Q: The target is a histidine kinase from Alphaproteobacteria.

Target sequence: MIDWDRVAELRDEVGAEDFREVVDLFLEEVDEVIKRMKAMSDSSSLEQDLHFLKGSSLNLGFAAFSALCRDGEKAAREGRSEVINMAKIFDSYAQSRSEFISRAVA

Starting minibinder: EPNYSYRALIRPERGRFFVLVRLVNGDRLFIVSKPSEPGRTFKVIINDYDDDDDNEEYDYNYDELLALLRKYGLDEVVELLEEFVAAVAA

Modelled complex:
């Protein structure tokens, strides 16, 4: 679910004293995108949103979630948005976010 | 109609510069000052339209980072960087 080596790299890059605040910046942004995707009925920005979620979540070490976003981005780019399991993507984010907060910033 | 958005955490008194950029196409830049040389060297992590799972990571000096930010049209981030470097130098 989480790439803990990447989490450790991020912590080293930003410094222990700033890590929580930097994580909050990432999560605020990702949370806003997730919220908007859940509220929207059209898919006009789906590829761009999944592309963004893929890149941002890689920085946080959300490896499983990022892989789902990558697969969804590819499907949307190829005009196959109907095969994307959005519920699975949202569930993976919720699980990754919960695990990350309980272990990385506890 | 903004061409990009960003979030910033900038602590000149501690030499820390963190900026997250989202481009309109969903590409992302994460800009981090290096603690050993806070006004001089930076890491930039870029996620672009690549089928690869990897982010691209680059080490930039100040002039290279300015050029990168101007290439992307990130004028507000250029201002933040210039203010940060001036504050660190003082």
């Amino acid at each position: 679910m989480i790439d803990w080596d990447r989490v450790a790299e991020l912590r080293d890059e930003v410094g222990a004293e700033d890590f929580r605040e930097v994580v909050d910046l990432f999560l605020e942004e990702v949370d806003e995108v997730i919220k908007r995707m859940k509220a929207m009925s059209d898919s006009s920005s789906l590829e761009q949103d999944l592309h963004f979620l893929k890149g941002s979540s890689l920085n946080l070490g959300f490896a499983a979630f990022s892989a789902l976003c990558r697969d969804g981005e590819k499907a949307a780019r190829e005009g196959r948005s109907e095969v994307i399991n959005m519920a699975k993507i949202f569930d993976s984010y919720a699980q990754s976010r919960s695990e990350f907060i309980s272990r990385a910033v506890a | 109609e903004p061409n990009y958005s960003y979030r910033a955490l900038i602590r000149p008194e501690r030499g820390r510069f963190f900026v997250l950029v989202r481009l309109v196409n969903g590409d992302r830049l994460f800009i981090v000052s290096k603690p050993s040389e806070p006004g001089r060297t930076f890491k930039v992590i870029i996620n672009d339209y690549d089928d690869d799972d990897d982010n691209e990571e680059y080490d930039y000096n100040y002039d290279e980072l300015l050029a990168l930010l101007r290439k992307y049209g990130l004028d507000e981030v250029v201002e933040l960087l210039e203010e940060f470097v001036a504050a660190v130098a003082a």

A: Everything said here about structures and binding comes from computed predictions, not measurements.

Q: How does L20I/Y49D compare with the starting binder?

A: It ranks lower, so the start remains the incumbent. On strand 2, isoleucine keeps leucine's contacts with target L25 and F26. Loop residue Y49 lies against target H51 and R77, whereas aspartate only grazes H51. Losing the ring is the likelier cause, though the mutations are not separated.

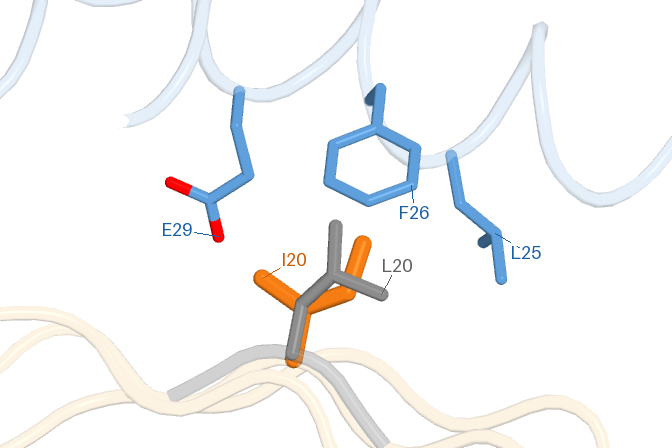
L20I beside target L25, F26 and E29, with the old side chain gray, the new one orange and target residues blue. Each close-up shows one of several predicted models, with close polar atoms joined by dashes; the discussion ignores those that don't recur across predictions.

Q: What about R7S/D27P?

A: The calculation strongly disfavors it. On strand 1, serine replaces salt bridges to target E28 and E32 with a hydrogen bond to E29. On strand 3, proline touches target G55 but loses aspartate's hydrogen bond to H51. The binder also shifts position. Both the lost charge and proline's poor fit in strands could contribute.

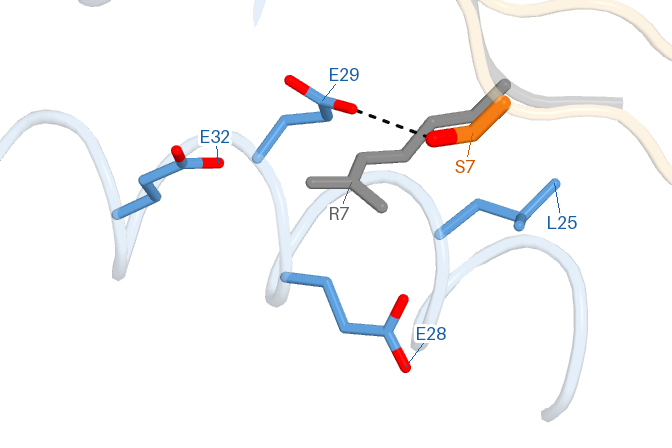
R7S with target L25, E28, E29 and E32.

Q: And R22K?

A: It ranks about level, and the incumbent stays. This strand 2 residue still rests on target F52, near the like-charged R36, but loses its salt bridge to target D49. That bridge seems dispensable here.

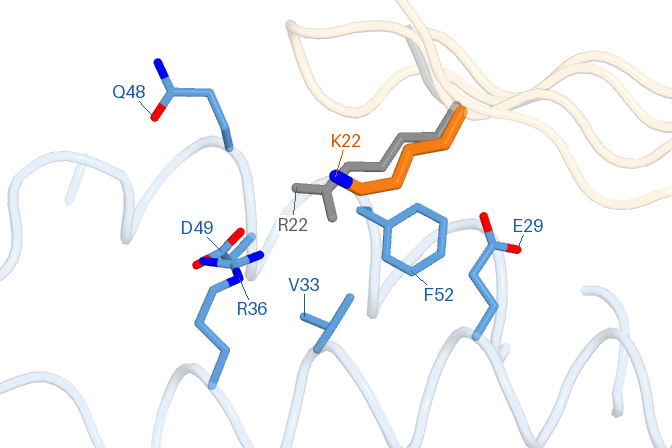
R22K among target residues including R36, D49 and F52.

Q: How does Y49F/Y60M fare?

A: It is predicted to diminish binding. Without the hydroxyl, the binder's ring keeps target H51 but trades R77 for E47, and binder F30 loses target V14 and V22. Position 60, on strand 5, has no lasting target contact either way, although an effect through the fold is possible.

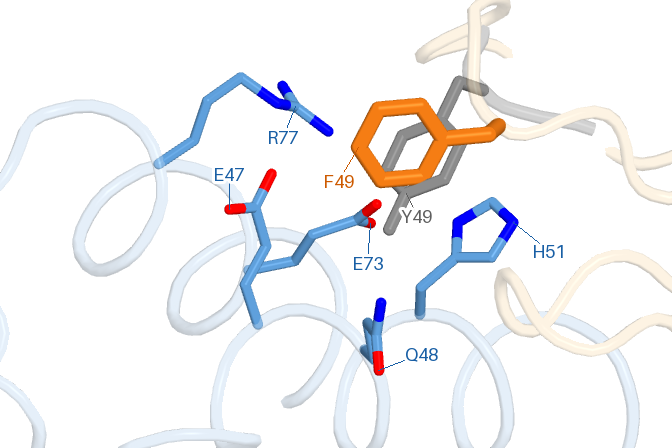
Y49F near target E47, H51 and R77.

Q: What happens with D48F/D50L?

A: This candidate ranks lower. Both new loop side chains are hydrophobic but find little to cover: binder F48 hydrogen-bonds to target H51 through its backbone, and L50 merely brushes that histidine. Meanwhile, binder D27 loses its bond to H51, and binder D53 its salt bridge to target R70.

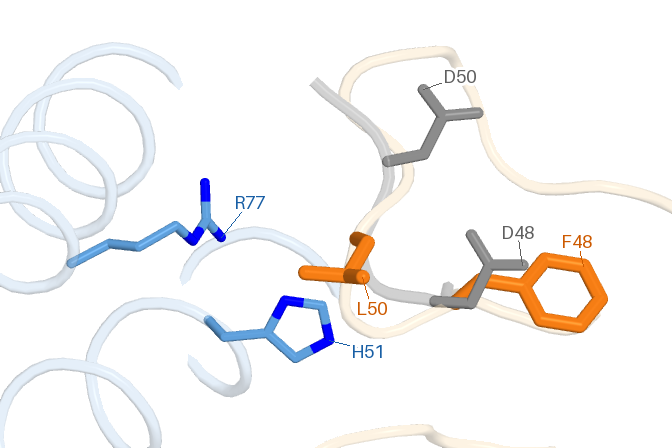
D48F/D50L with target H51 and R77.

Q: What does L9R do?

A: The ranking is essentially unchanged, so it is not kept. On strand 1, leucine touches target E21, while arginine lies along target L25 and forms a salt bridge with E28. The new contacts suit this acidic helix, yet bring no clear predicted gain.

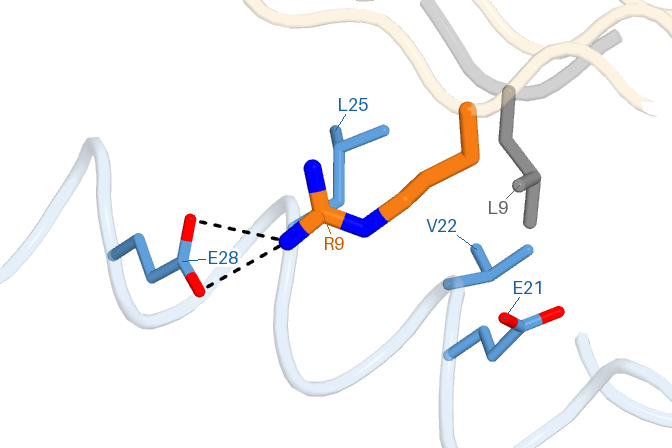
L9R with target E21, V22, L25 and E28.

Q: And R14K/D27G?

A: The pair is disfavored. In its loop, lysine keeps the charge but not arginine's salt bridge to target D18, perhaps because its reach is shorter. Glycine removes the side chain that hydrogen-bonds to target H51. Either loss could account for the result.

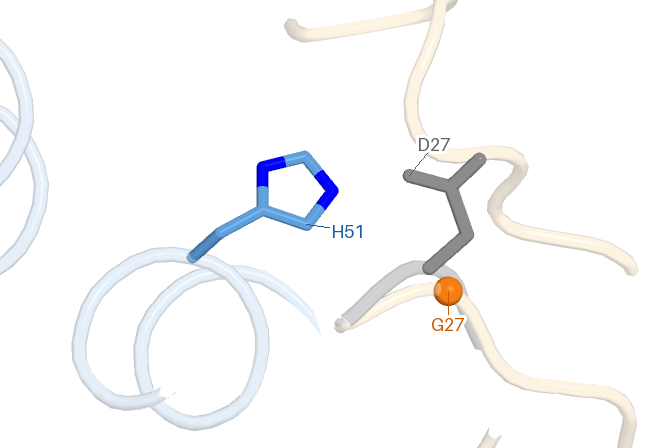
D27G beside target H51.

Q: How about D54K?

A: It is predicted to boost binding and becomes the incumbent. The loop aspartate has no stable target contact, and lysine only skims target L58. However, binder N47 gains a hydrogen bond to target N59, and binder N55 gains one to the backbone of L58. The benefit may be indirect: interrupting a run of aspartates could ease repulsion within the loop and help it settle.

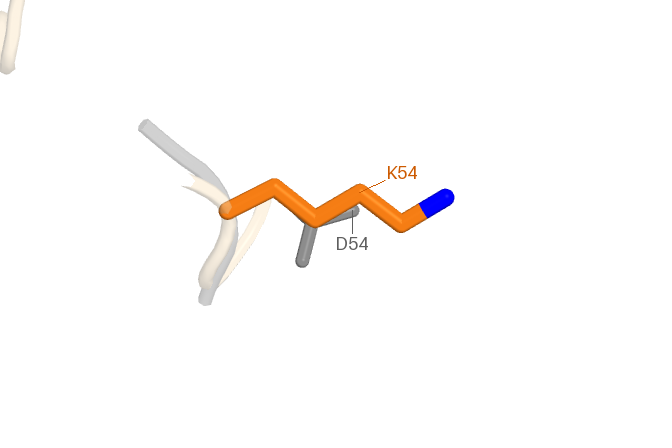
D54K, with no target residue near enough to be drawn.

Q: Where does L20Y/N47H rank?

A: Far lower than the incumbent. Tyrosine keeps target F26 and hydrogen-bonds to S56, but gives up L25. On strand 4, histidine loses asparagine's contact with target G55 and its hydrogen bond to N59. Both replacements are larger and may fit less well against the helices.

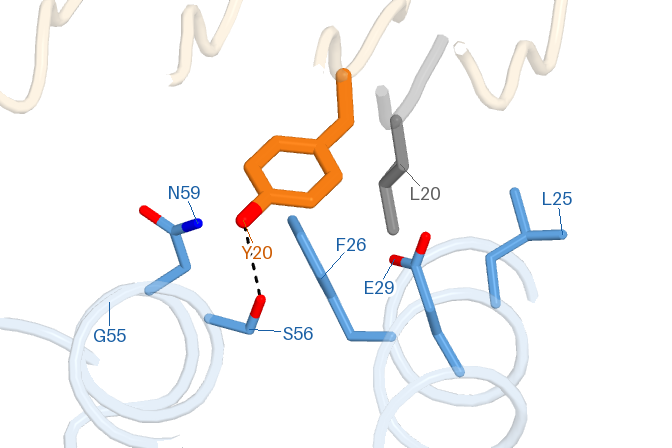
L20Y among target residues including L25, F26 and S56.

Q: What comes of V32H/D53Q?

A: The calculation disfavors it. On strand 3, histidine meets target E13 and V14, where valine hardly reaches E13. The loop glutamine still touches target R70 but lacks the charge for a salt bridge. Binder R14 also loses its bridges to target E17 and D18, so lost charge pairs may outweigh the added packing.

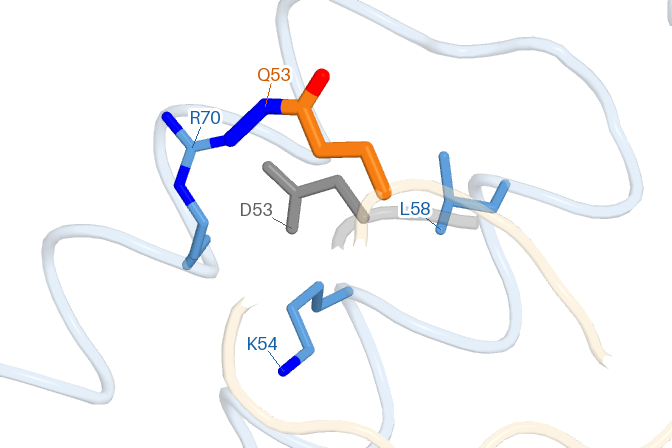
D53Q with target K54, L58 and R70.

Q: And R11K/E57K?

A: This candidate ranks higher and takes over as incumbent. On strand 1, K11 keeps the salt bridge to target E21 and adds D18. On strand 5, E57 pairs with target R6 but sits near the negative E9 and E13; lysine reverses this, bridging those glutamates while facing the positive R6. Better charge matching plausibly explains the gain, though neither mutation is tested alone.

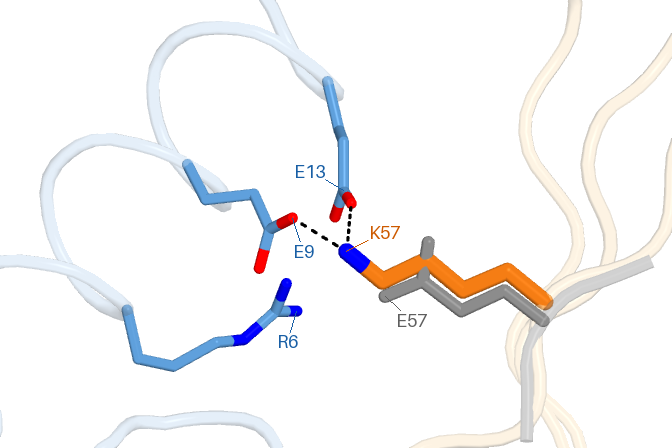
E57K with target R6, E9 and E13.

Q: What is the effect of Y49H?

A: Predicted binding diminishes. Histidine touches and hydrogen-bonds to target H51 but no longer reaches R77, and binder R22 loses its bridge to target D49. Aspartate and phenylalanine also lose R77, suggesting that tyrosine is valuable for spanning H51 and R77.

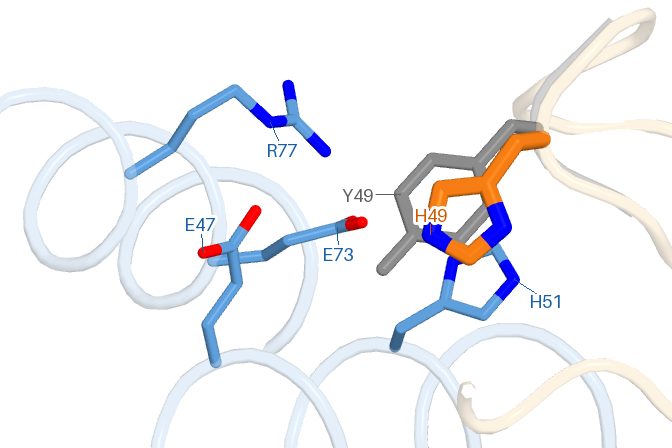
Y49H with target E47, H51, E73 and R77.

Q: How does D27E/D53E compare?

A: It ranks much lower. Each side chain keeps its charge and grows by one methylene, yet neither holds a lasting contact. The hydrogen bond to target H51 and the salt bridge to target R70 both vanish, which suggests that geometry matters here as well as charge.

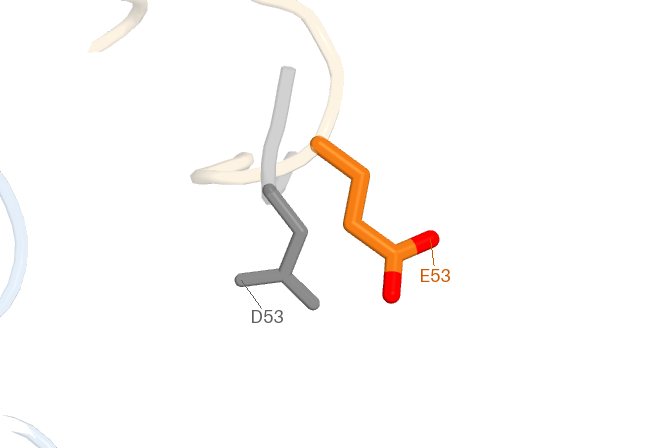
D53E, with the old binder overlaid on the new pose and no target residue close enough to draw.

Q: What about N47F?

A: It is predicted to diminish binding sharply. Asparagine sits against target G55, whereas the ring contacts target F26 and N59. Binder L20, R22 and D27 lose their links to target L25, D49 and H51, respectively. Glycine allows a close approach to a helix, so extra bulk opposite it may disturb the wider fit.

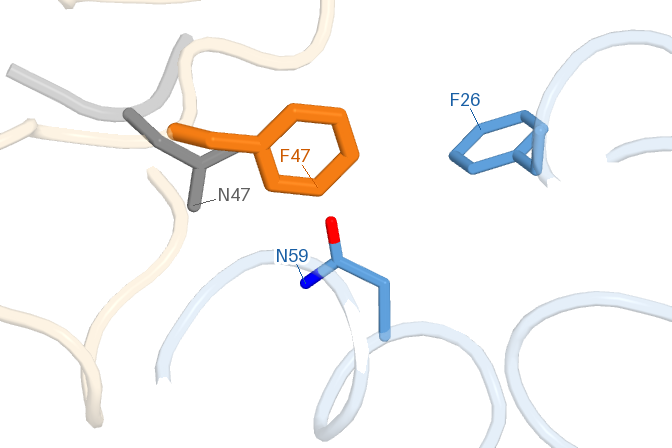
N47F near target F26 and N59, with the old binder overlaid on the new pose.

Q: And N47F/Y49H together?

A: The combination is strongly disfavored. Phenylalanine again exchanges target G55 for F26 and N59, while histidine offers just a backbone hydrogen bond to target H51 in place of tyrosine's packing. There is no sign that the smaller residue compensates for the larger.

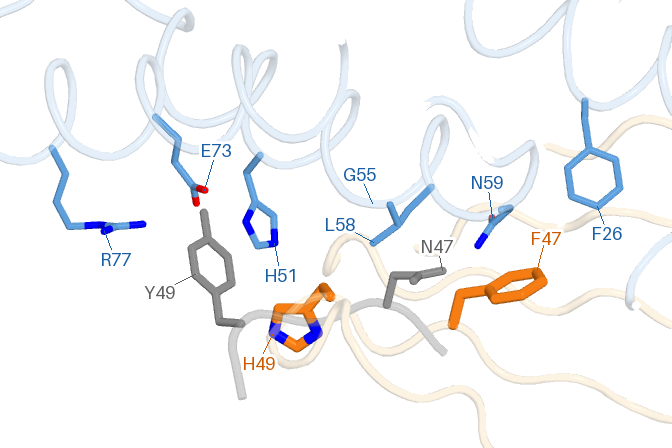
N47F/Y49H among target residues including F26, H51, G55, N59 and R77.

Q: How does V24K/N55L fare?

A: The calculation favors it, and both loop mutations join the incumbent. Position 24 only grazes target Q48 before and after. Leucine gives up asparagine's hydrogen bonds to the backbone of target L58 and N59, and nestles against R6, L58 and N59. Binder D52 also gains a backbone hydrogen bond to target K54. The broader packing is a plausible cause, but V24K may contribute.

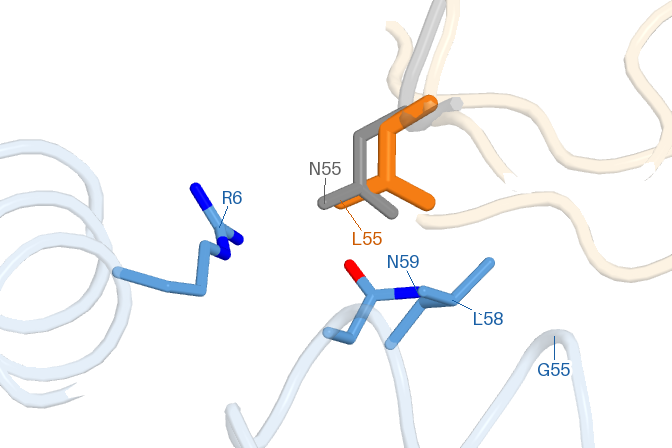
N55L with target R6, G55, L58 and N59.

Q: What does R22I/N47W give?

A: A far lower rank. Isoleucine keeps target F52, touches E29 and escapes the repulsion from R36, but loses the D49 bridge. Tryptophan contacts target G55 and N59, while binder D27 loses its bond to target H51 and binder Y49 leaves target R77. Since R22K tolerates losing the same bridge, bulk at position 47 is the stronger suspect.

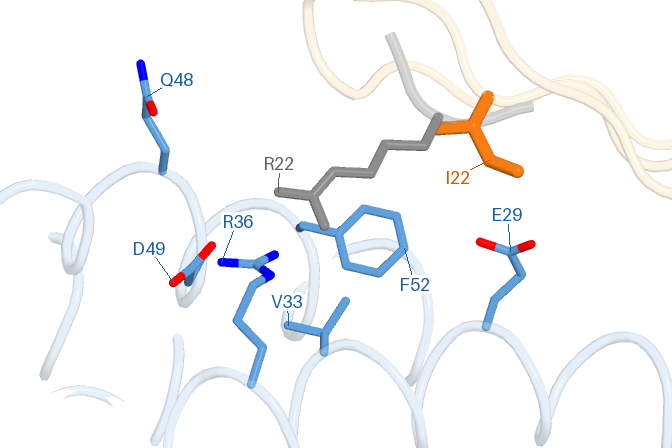
R22I among target residues including E29, R36, D49 and F52.

Q: And K34R/N47F?

A: It ranks lower, leaving the incumbent in place. Loop position 34 makes no sustained target contact with either side chain. Phenylalanine now keeps target G55 and adds H51, K54 and L58, but binder D52 loses its bond to target K54, and binder L55 parts from target R6. The ring again seems to gain contacts at other residues' expense.

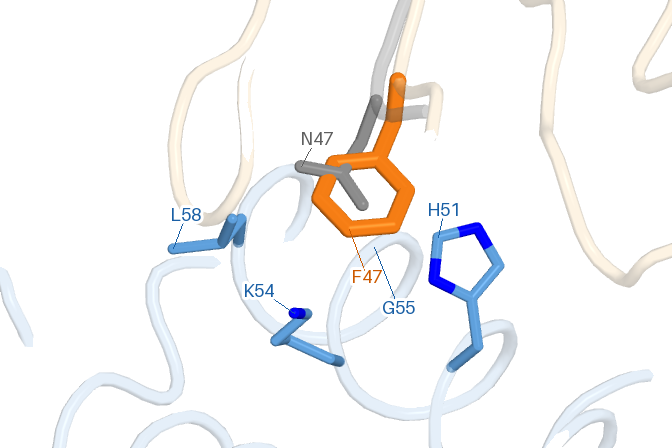
N47F with target H51, K54, G55 and L58.

Q: Which design ranks highest overall?

A: The one carrying R11K/V24K/D54K/N55L/E57K. It ranks far higher than the start, and its interface is predicted with confidence.

Its sequence: EPNYSYRALIKPERGRFFVLVRLKNGDRLFIVSKPSEPGRTFKVIINDYDDDDKLEKYDYNYDELLALLRKYGLDEVVELLEEFVAAVAA

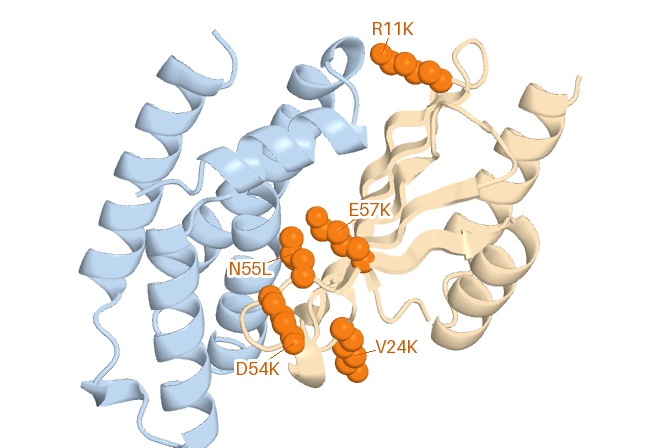
The whole final complex, with the target pale blue, the binder pale orange and side chains that differ from the start as orange spheres.

Q: What does this target want from a binder?

A: The predictions favor a hydrophobic center bordered by positive charge. Binder F18, L20 and F30 cover target V14, V22, L25 and F26, although the phenylalanines are never varied. Around them, binder R7, K11, R14, R16, R28 and K57 pair with the target's acidic helices, from E9 to E32. Position 22 accepts arginine or lysine against target F52.

Elsewhere, the favored side chains are more particular: aspartate at binder position 27 for target H51, aspartate at 53 for target R70, tyrosine at 49 across target H51 and R77, and a compact asparagine at 47 opposite target G55. In the binder's acidic loop, the calculation favors lysine at 54 and, alongside V24K, leucine at 55.

The predictions argue against aromatic rings at binder position 47, replacing Y49, lengthening D27 and D53 together, and combinations that strip the salt bridges of R7 or R14. An added contact is best judged by what happens to the rest of the modelled interface.